User: The target is the MGS-like domain of the carbamoyl phosphate synthase large chain from Enterococcus faecalis.

Target sequence: LHLPSYGAVLFTIADETKEEALEIAKRFSAIGYSLVATEGTADFLAKHQLPVKKVTKISNPEGETVLDVIRNGNAQVVISTMDKNRSSANQDGFSIRREAVEHGIPLFTSLDTANAILKVLESRAFTTEAI

Starting binder: SSADEVLEAYRLLQRSFVRRGRDPDPPIDVDGEPDSIERFARQLLEVARGEAGDEDIRRAIRILEEFLRR

Predicted complex (target, then binder):
């Protein structure tokens, strides 16, 4: 497993952390990842002009759901934060997190941890082409 | 490839935590300073060594120890 520019990062972000996640999403996009997100998160990222693929909630079987993305190997990283005040949203969040871990996909539930890894990846991606 | 090894150990810890019904997010001290993969790996190793061993934990420790030895 490695984090090259060949994959997608799946975002499912609670409202209170969306602005912090936006900066992380911009940085993943800048080093070559595509972005996939559930409805509310996708709308937020698209509003800030990031190209993002929207996927549907677990309960909507029409088209590709968030769990299908994980199960089919179409996400290489999952970033998921939860809203303490919305228990129904947390139900989807728990399923997404469990599925990612069971499929061996790196899961970050702390944006600080994701940021730390991202700093390392950015350092490698921007290695100069010095003569 | 170095980051890949550390991420594999991270995944193994998460799998162990989830199997035990715990929060998949290891309690990493990210005091704003794991600005290198080596620092992240050292923090992860401390977490892993503090856990009761299962196969995933033992494998994570082996990966991290070998990574840090180099």
């Amino acid at each position: 497993l490695h984090l090259p520019s060949y994959g997608a990062v799946l975002f499912t972000i609670a409202d209170e952390t969306k602005e912090e996640a936006l900066e992380i999403a911009k940085r993943f996009s800048a080093i070559g990842y595509s972005l996939v997100a559930t409805e509310g998160t996708a709308d937020f990222l698209a509003k800030h002009q990031l190209p993002v693929k929207k996927v549907t909630k677990i309960s909507n079987p029409e088209g590709e759901t968030v769990l299908d993305v994980i199960r089919n190997g179409n996400a290489q990283v999952v970033i998921s934060t939860m809203d303490k005040n919305r228990s129904s949203a947390n139900q989807d969040g728990f399923s997404i997190r469990r599925e990612a871990v069971e499929h061996g996909i790196p899961l970050f539930t702390s944006l600080d941890t994701a940021n730390a890894i991202l700093k390392v990846l950015e350092s490698r991606a921007f290695t100069t082409e010095a003569i | 490839s170095s980051a890949d090894e550390v991420l594999e150990a991270y995944r193994l810890l998460q799998r162990s935590f989830v199997r035990r019904g715990r929060d998949p997010d290891p309690p990493i001290d990210v005091d704003g300073e794991p600005d290198s993969i080596e620092r992240f790996a050292r923090q992860l190793l401390e977490v892993a060594r503090g856990e009761a061993g299962d196969e995933d934990i033992r494998r994570a420790i082996r990966i991290l120890e070998e990574f840090l030895r180099r």

Expert: Every structure and binding outcome here is a prediction from a computed interface, not a measurement.

User: What happens with I to N at position 37, in the binder's second helix?

Expert: The starting binder has no reliable pose, so none of its residues has known contacts. The substitution is predicted to be harmless, but the pose stays uncertain and the start remains the parent sequence.

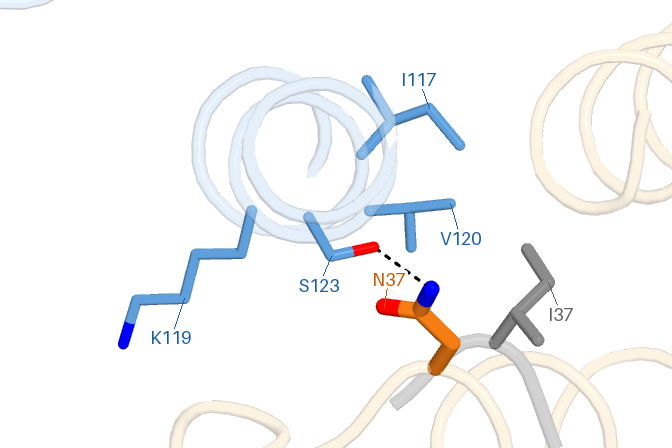
Position 37, I to N, with the old side chain gray, the new one orange, and target I117, K119, V120 and S123 blue. Each close-up shows one of several predicted models, with close polar atoms joined by dashes; the text follows the consensus of the predictions, so the two can differ.

User: What about D to E at position 4 and Y to F at 10, in the first helix, plus G to A at loop position 32?

Expert: Predicted binding is about the same. These conservative substitutions leave the placement unresolved and are not kept.

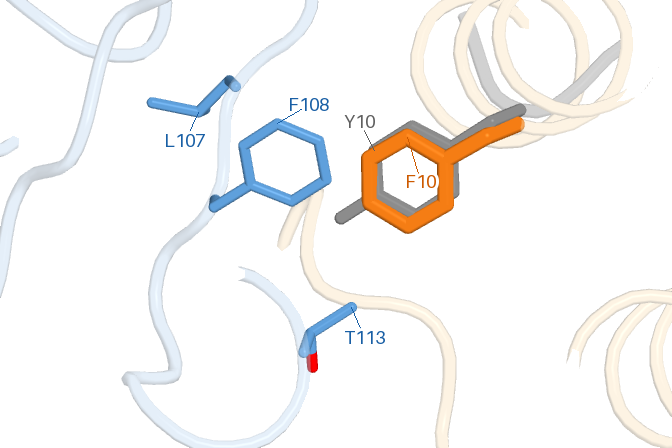
Position 10, Y to F, with target L107, F108 and T113.

User: And D to H at position 4, Y to S at 10 and V to T at 18, all in the first helix?

Expert: Together they are predicted to diminish binding. Losing nonpolar surface may matter, but the pose is uncertain and no single substitution can be blamed.

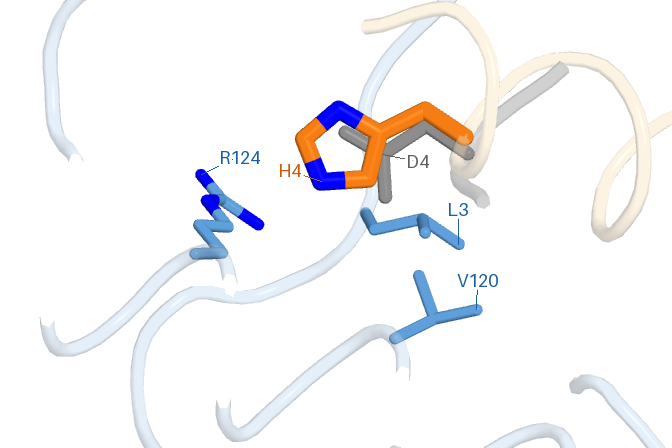
Position 4, D to H, with the old binder overlaid on the new pose by target L3, V120 and R124.

User: How does D to W at position 4 fare alone?

Expert: It is predicted to be harmless. Even a large aromatic ring here yields no dependable pose, and the parent sequence stands.

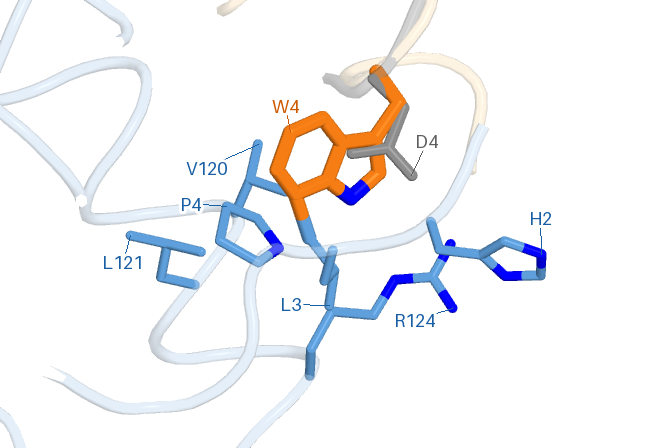
Position 4, D to W, with the old binder overlaid on the new pose by target L3, V120, L121 and R124.

User: What about L to Q at position 7, in the same helix?

Expert: This is predicted to be harmful. No contacts can be assigned, though a polar amide may be a poor replacement for leucine's hydrophobic surface.

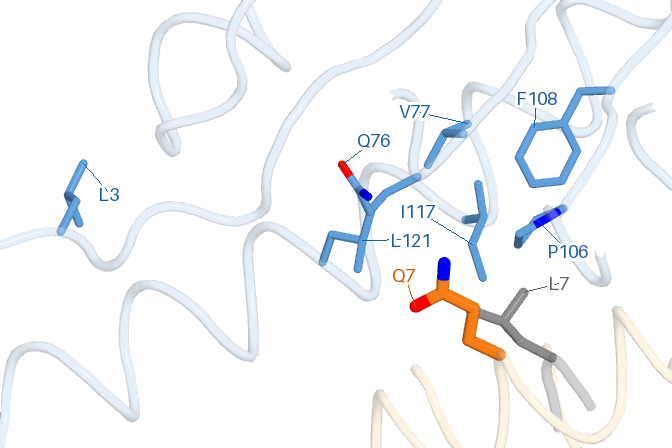
Position 7, L to Q, with target residues including P106, F108 and I117.

User: And L to E at position 7?

Expert: Glutamate is also predicted to diminish binding, again without a settled pose. The charged and uncharged replacements together suggest a preference for a nonpolar side chain.

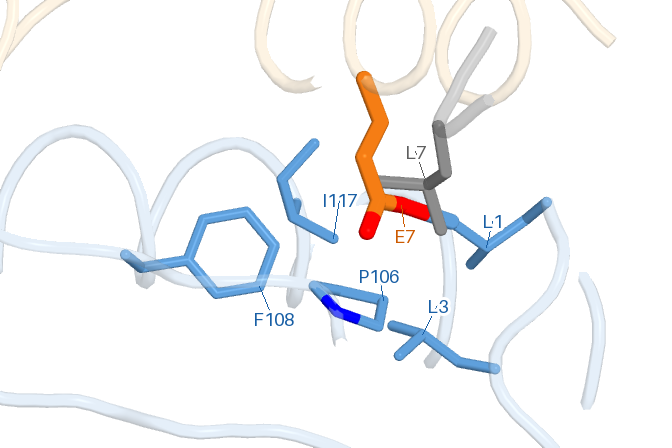
Position 7, L to E, with target residues including P106, F108 and I117.

User: What if D goes to Q at position 4, D to L at loop position 25, and S to M at 36 in the second helix?

Expert: The combination is predicted to be harmful. With the placement still unreliable, contacts cannot explain why.

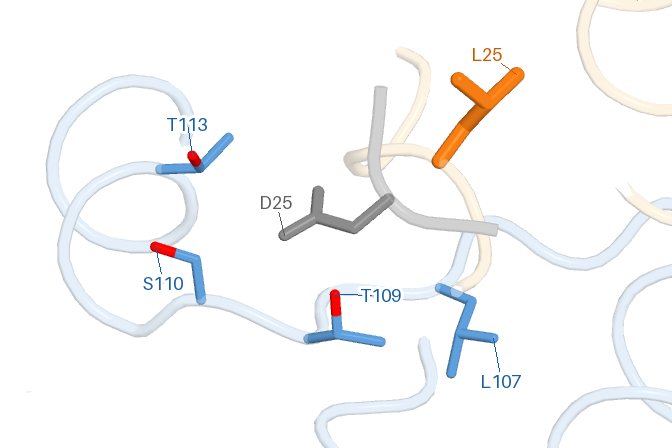
Position 25, D to L, with target L107, T109, S110 and T113.

User: How about V to A at position 30 and P to F at 34, both in the loop?

Expert: Predicted binding hardly moves, so neither is kept. This candidate does have a defined pose, with binder A30 against target D112 and binder F34 grazing target K119.

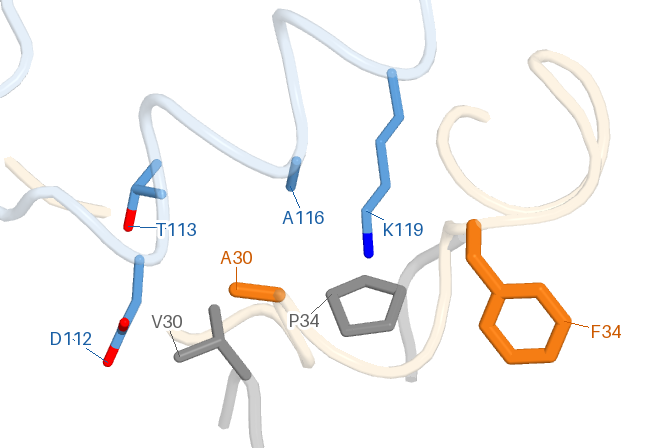
Positions 30, V to A, and 34, P to F, with target D112, T113, A116 and K119.

User: What about P to L at loop position 24, I to A at 37, and E to S at 66 in the third helix?

Expert: This candidate is predicted to boost binding and becomes the parent sequence. Binder L24 brushes target T109, binder A37 rests on target V120, and binder S66 makes no lasting contact. Removing proline may free the loop, and alanine may allow a closer approach, but their contributions cannot be separated.

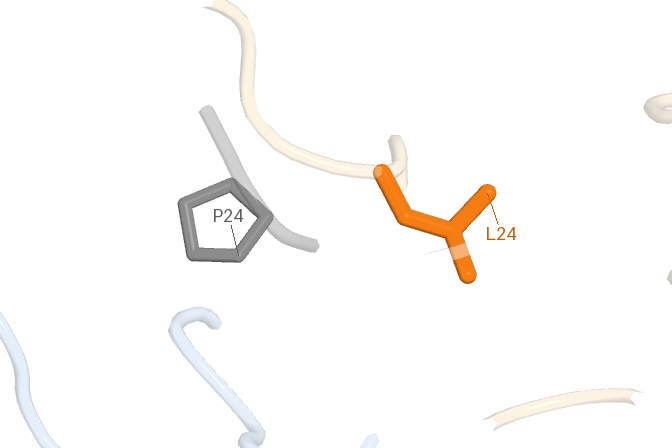
Position 24, P to L, with the old binder overlaid on the new pose and no target residue near enough to draw.

User: From there, what about D to N at position 25 and S to Y at 36?

Expert: Binder D25 only skims target T113, as binder S36 does target K119 and V120. The pair is predicted to be helpful, and both carry forward. Binder N25 hydrogen-bonds to target T109 and lies against S110, while binder Y36 leans on target K119. An amide suits hydroxyl-bearing neighbors and a ring can cover lysine's hydrocarbon stem, so either could contribute.

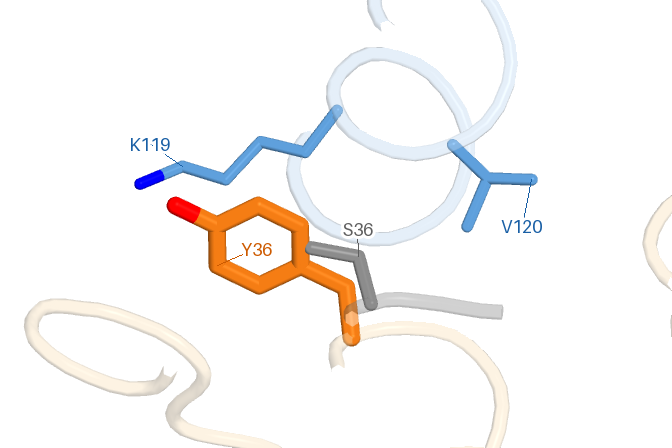
Position 36, S to Y, with target K119 and V120.

User: What does Q to Y at position 14 do, in the first helix?

Expert: Binder Q14 rests on target L107 and hydrogen-bonds to its backbone and to T109. The substitution is predicted to diminish binding. Tyrosine touches target V101, L107 and T109 but makes neither bond. Binder V18 also leaves target R98, and binder R19 loses its salt bridge to target E102. Binder D23 gains a hydrogen bond to target T109 and binder F40 reaches target V120, but these apparently cannot make up for the amide.

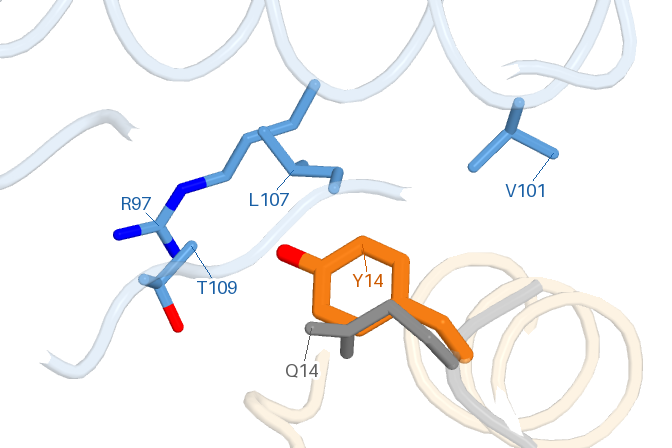
Position 14, Q to Y, with target R97, V101, L107 and T109.

User: And Y to P at position 36?

Expert: Binder Y36 lies against target K119. Proline is predicted to boost binding greatly, giving a new parent sequence. It sits on target V120 and S123, and binder F40 also meets V120. Binder D23 now hydrogen-bonds to target T109, while binder Q14 and N25 stop doing so. Proline often suits a helix's first turn, and its compact ring may let this helix seat more snugly.

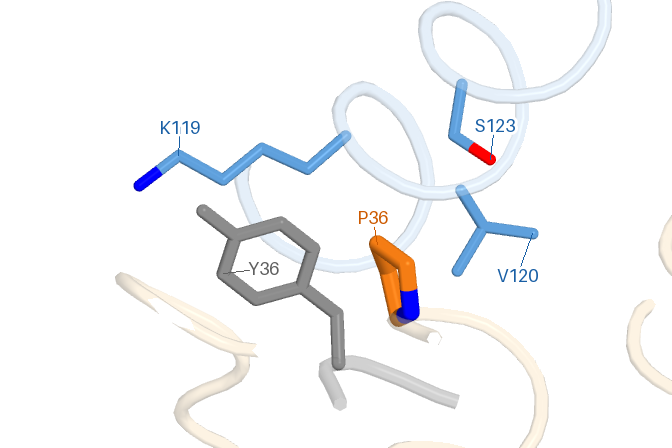
Position 36, Y to P, with target K119, V120 and S123.

User: What about Q to L at position 14, R to P at 15 and R to A at 19?

Expert: On this first helix, binder Q14 bonds to the target L107 backbone, binder R15 rests on target V101, and binder R19 pairs with target E102. The candidate is predicted to be very harmful, and it has no trustworthy pose. Leucine and alanine cannot make those polar links, and a mid-helix proline may distort the helix, so the cause could be shared.

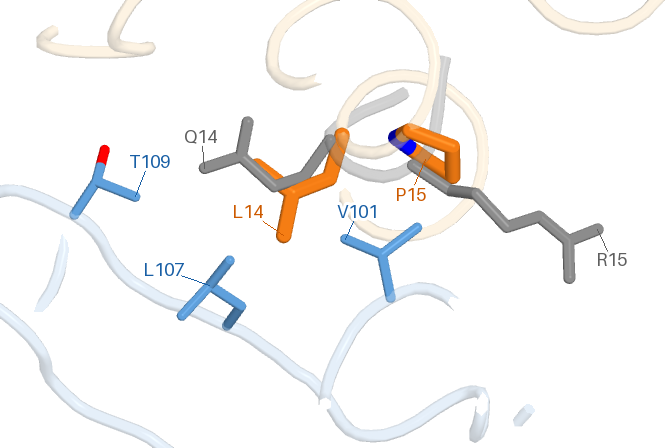
Positions 14, Q to L, and 15, R to P, with target V101, L107 and T109.

User: How does V to E at position 30 fare?

Expert: Binder V30 nestles against target A116 and K119. Glutamate is predicted to diminish binding sharply. It finds no stable partner, and despite new contacts elsewhere, binder L7 leaves target F108 and binder D23 leaves target T109. Valine may be a hydrophobic anchor for the loop.

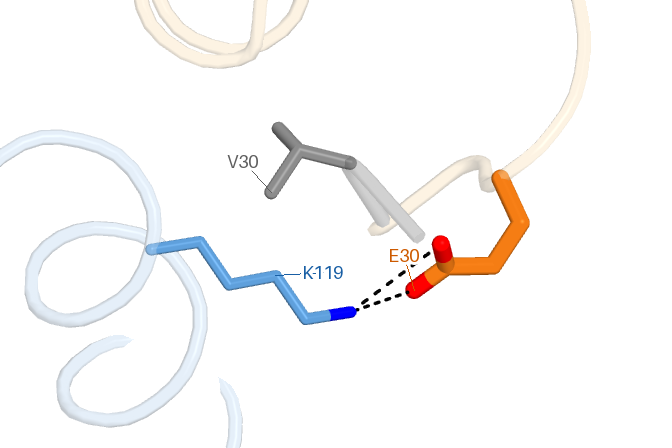
Position 30, V to E, with the old binder overlaid on the new pose by target K119.

User: And V to T at position 47, in the second helix?

Expert: Binder V47 has no persistent target contact. Threonine is predicted to be harmless, and the parent sequence stays. It makes no steady contact either, which probably explains the tolerance. Binder P36 picks up target K119, and binder D23 loses its hydrogen bond to target T109, with little net effect.

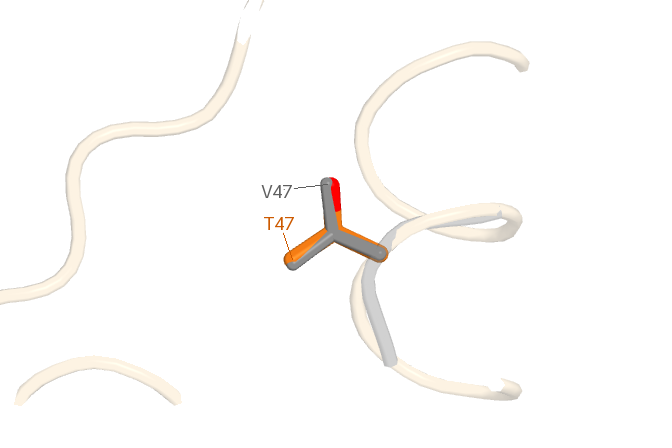
Position 47, V to T, with no target residue near enough to draw.

User: What about V to S at position 30, giving up valine's contact with target A116 and K119?

Expert: Serine is predicted to be very harmful. It holds no steady contact, and binder D31 loses its salt bridge to target K119. Since serine is small and uncharged, lost hydrophobic packing is a likelier explanation than glutamate's size or charge. The earlier alanine made no clear difference, but it came with another substitution, in a parent lacking a defined pose.

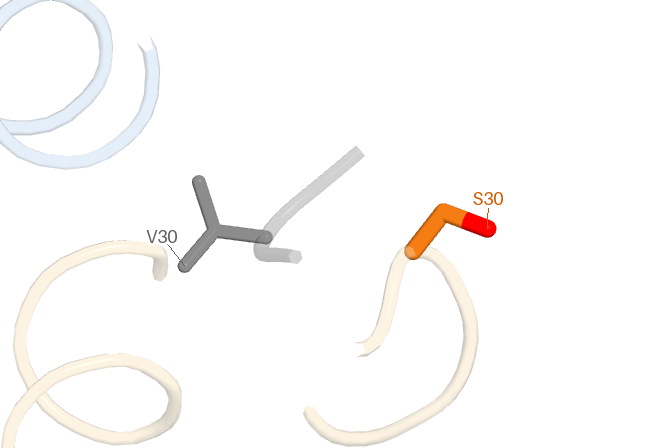
Position 30, V to S, with the old binder overlaid on the new pose and no target residue near enough to draw.

User: And V to E at position 30 with D to N at 56, in the third helix?

Expert: Binder V30 touches target A116 and K119, while binder D56 has no regular partner. The pair is predicted to diminish binding severely. Binder N56 stays unengaged, and binder E30 now forms a salt bridge with target K119, but binder L7, R11 and R19 lose target F108, I105 and E102, respectively. The charge pair seems a poor substitute for valine's packing.

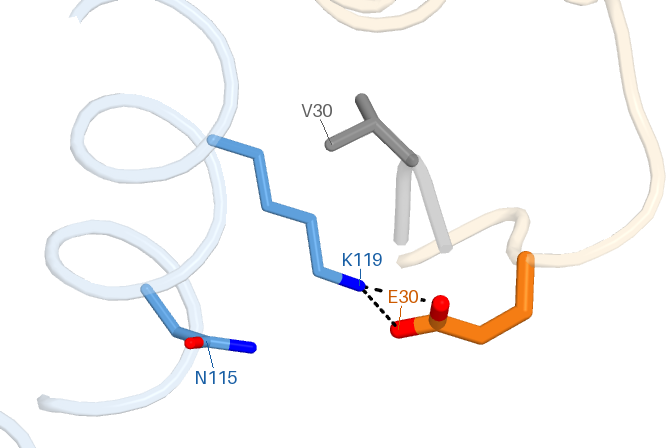
Position 30, V to E, with the old binder overlaid on the new pose by target N115 and K119.

User: Which candidate is best overall, and what does this target want?

Expert: The best carries L24, N25, P36, A37 and S66. It has a confidently modeled interface and is predicted to bind far better than the start.

Final binder: SSADEVLEAYRLLQRSFVRRGRDLNPPIDVDGEPDPAERFARQLLEVARGEAGDEDIRRAIRILESFLRR

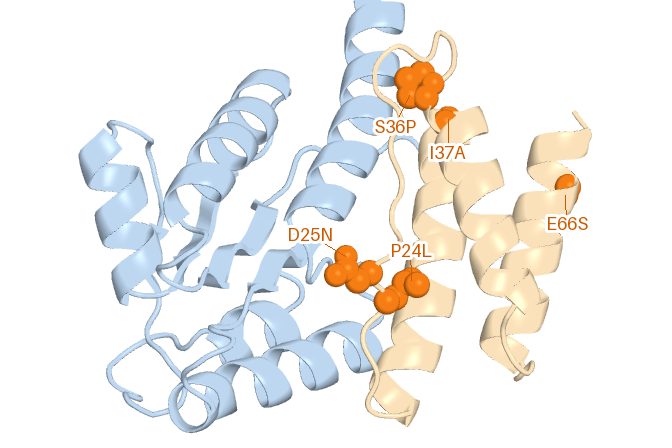
The whole final complex, with the target pale blue, the binder pale orange, and side chains that differ from the start as orange spheres.

The predictions favor nonpolar cover for the target's hydrophobic surface: binder L7 on target P106, F108 and I117, binder V30 on target A116 and K119, and a compact proline at binder position 36 on target V120 and S123. Binder Y10 and F40 add aromatic packing, on target L107 and F108 and on target A116, I117 and V120, respectively, though neither is tested alone.

They also favor well-placed polar partners, notably an amide at binder position 14 for the target L107 backbone, which binder Y10 also bonds. Binder N25 hydrogen-bonds to target S110, and binder R19, D23 and D31 form salt bridges with target E102, R97 and K119, respectively, though their individual value is unknown.

They disfavor polar or charged residues at binder positions 7 and 30, even when a salt bridge forms, as well as tyrosine at 14 and the combination of leucine at 14, proline at 15 and alanine at 19.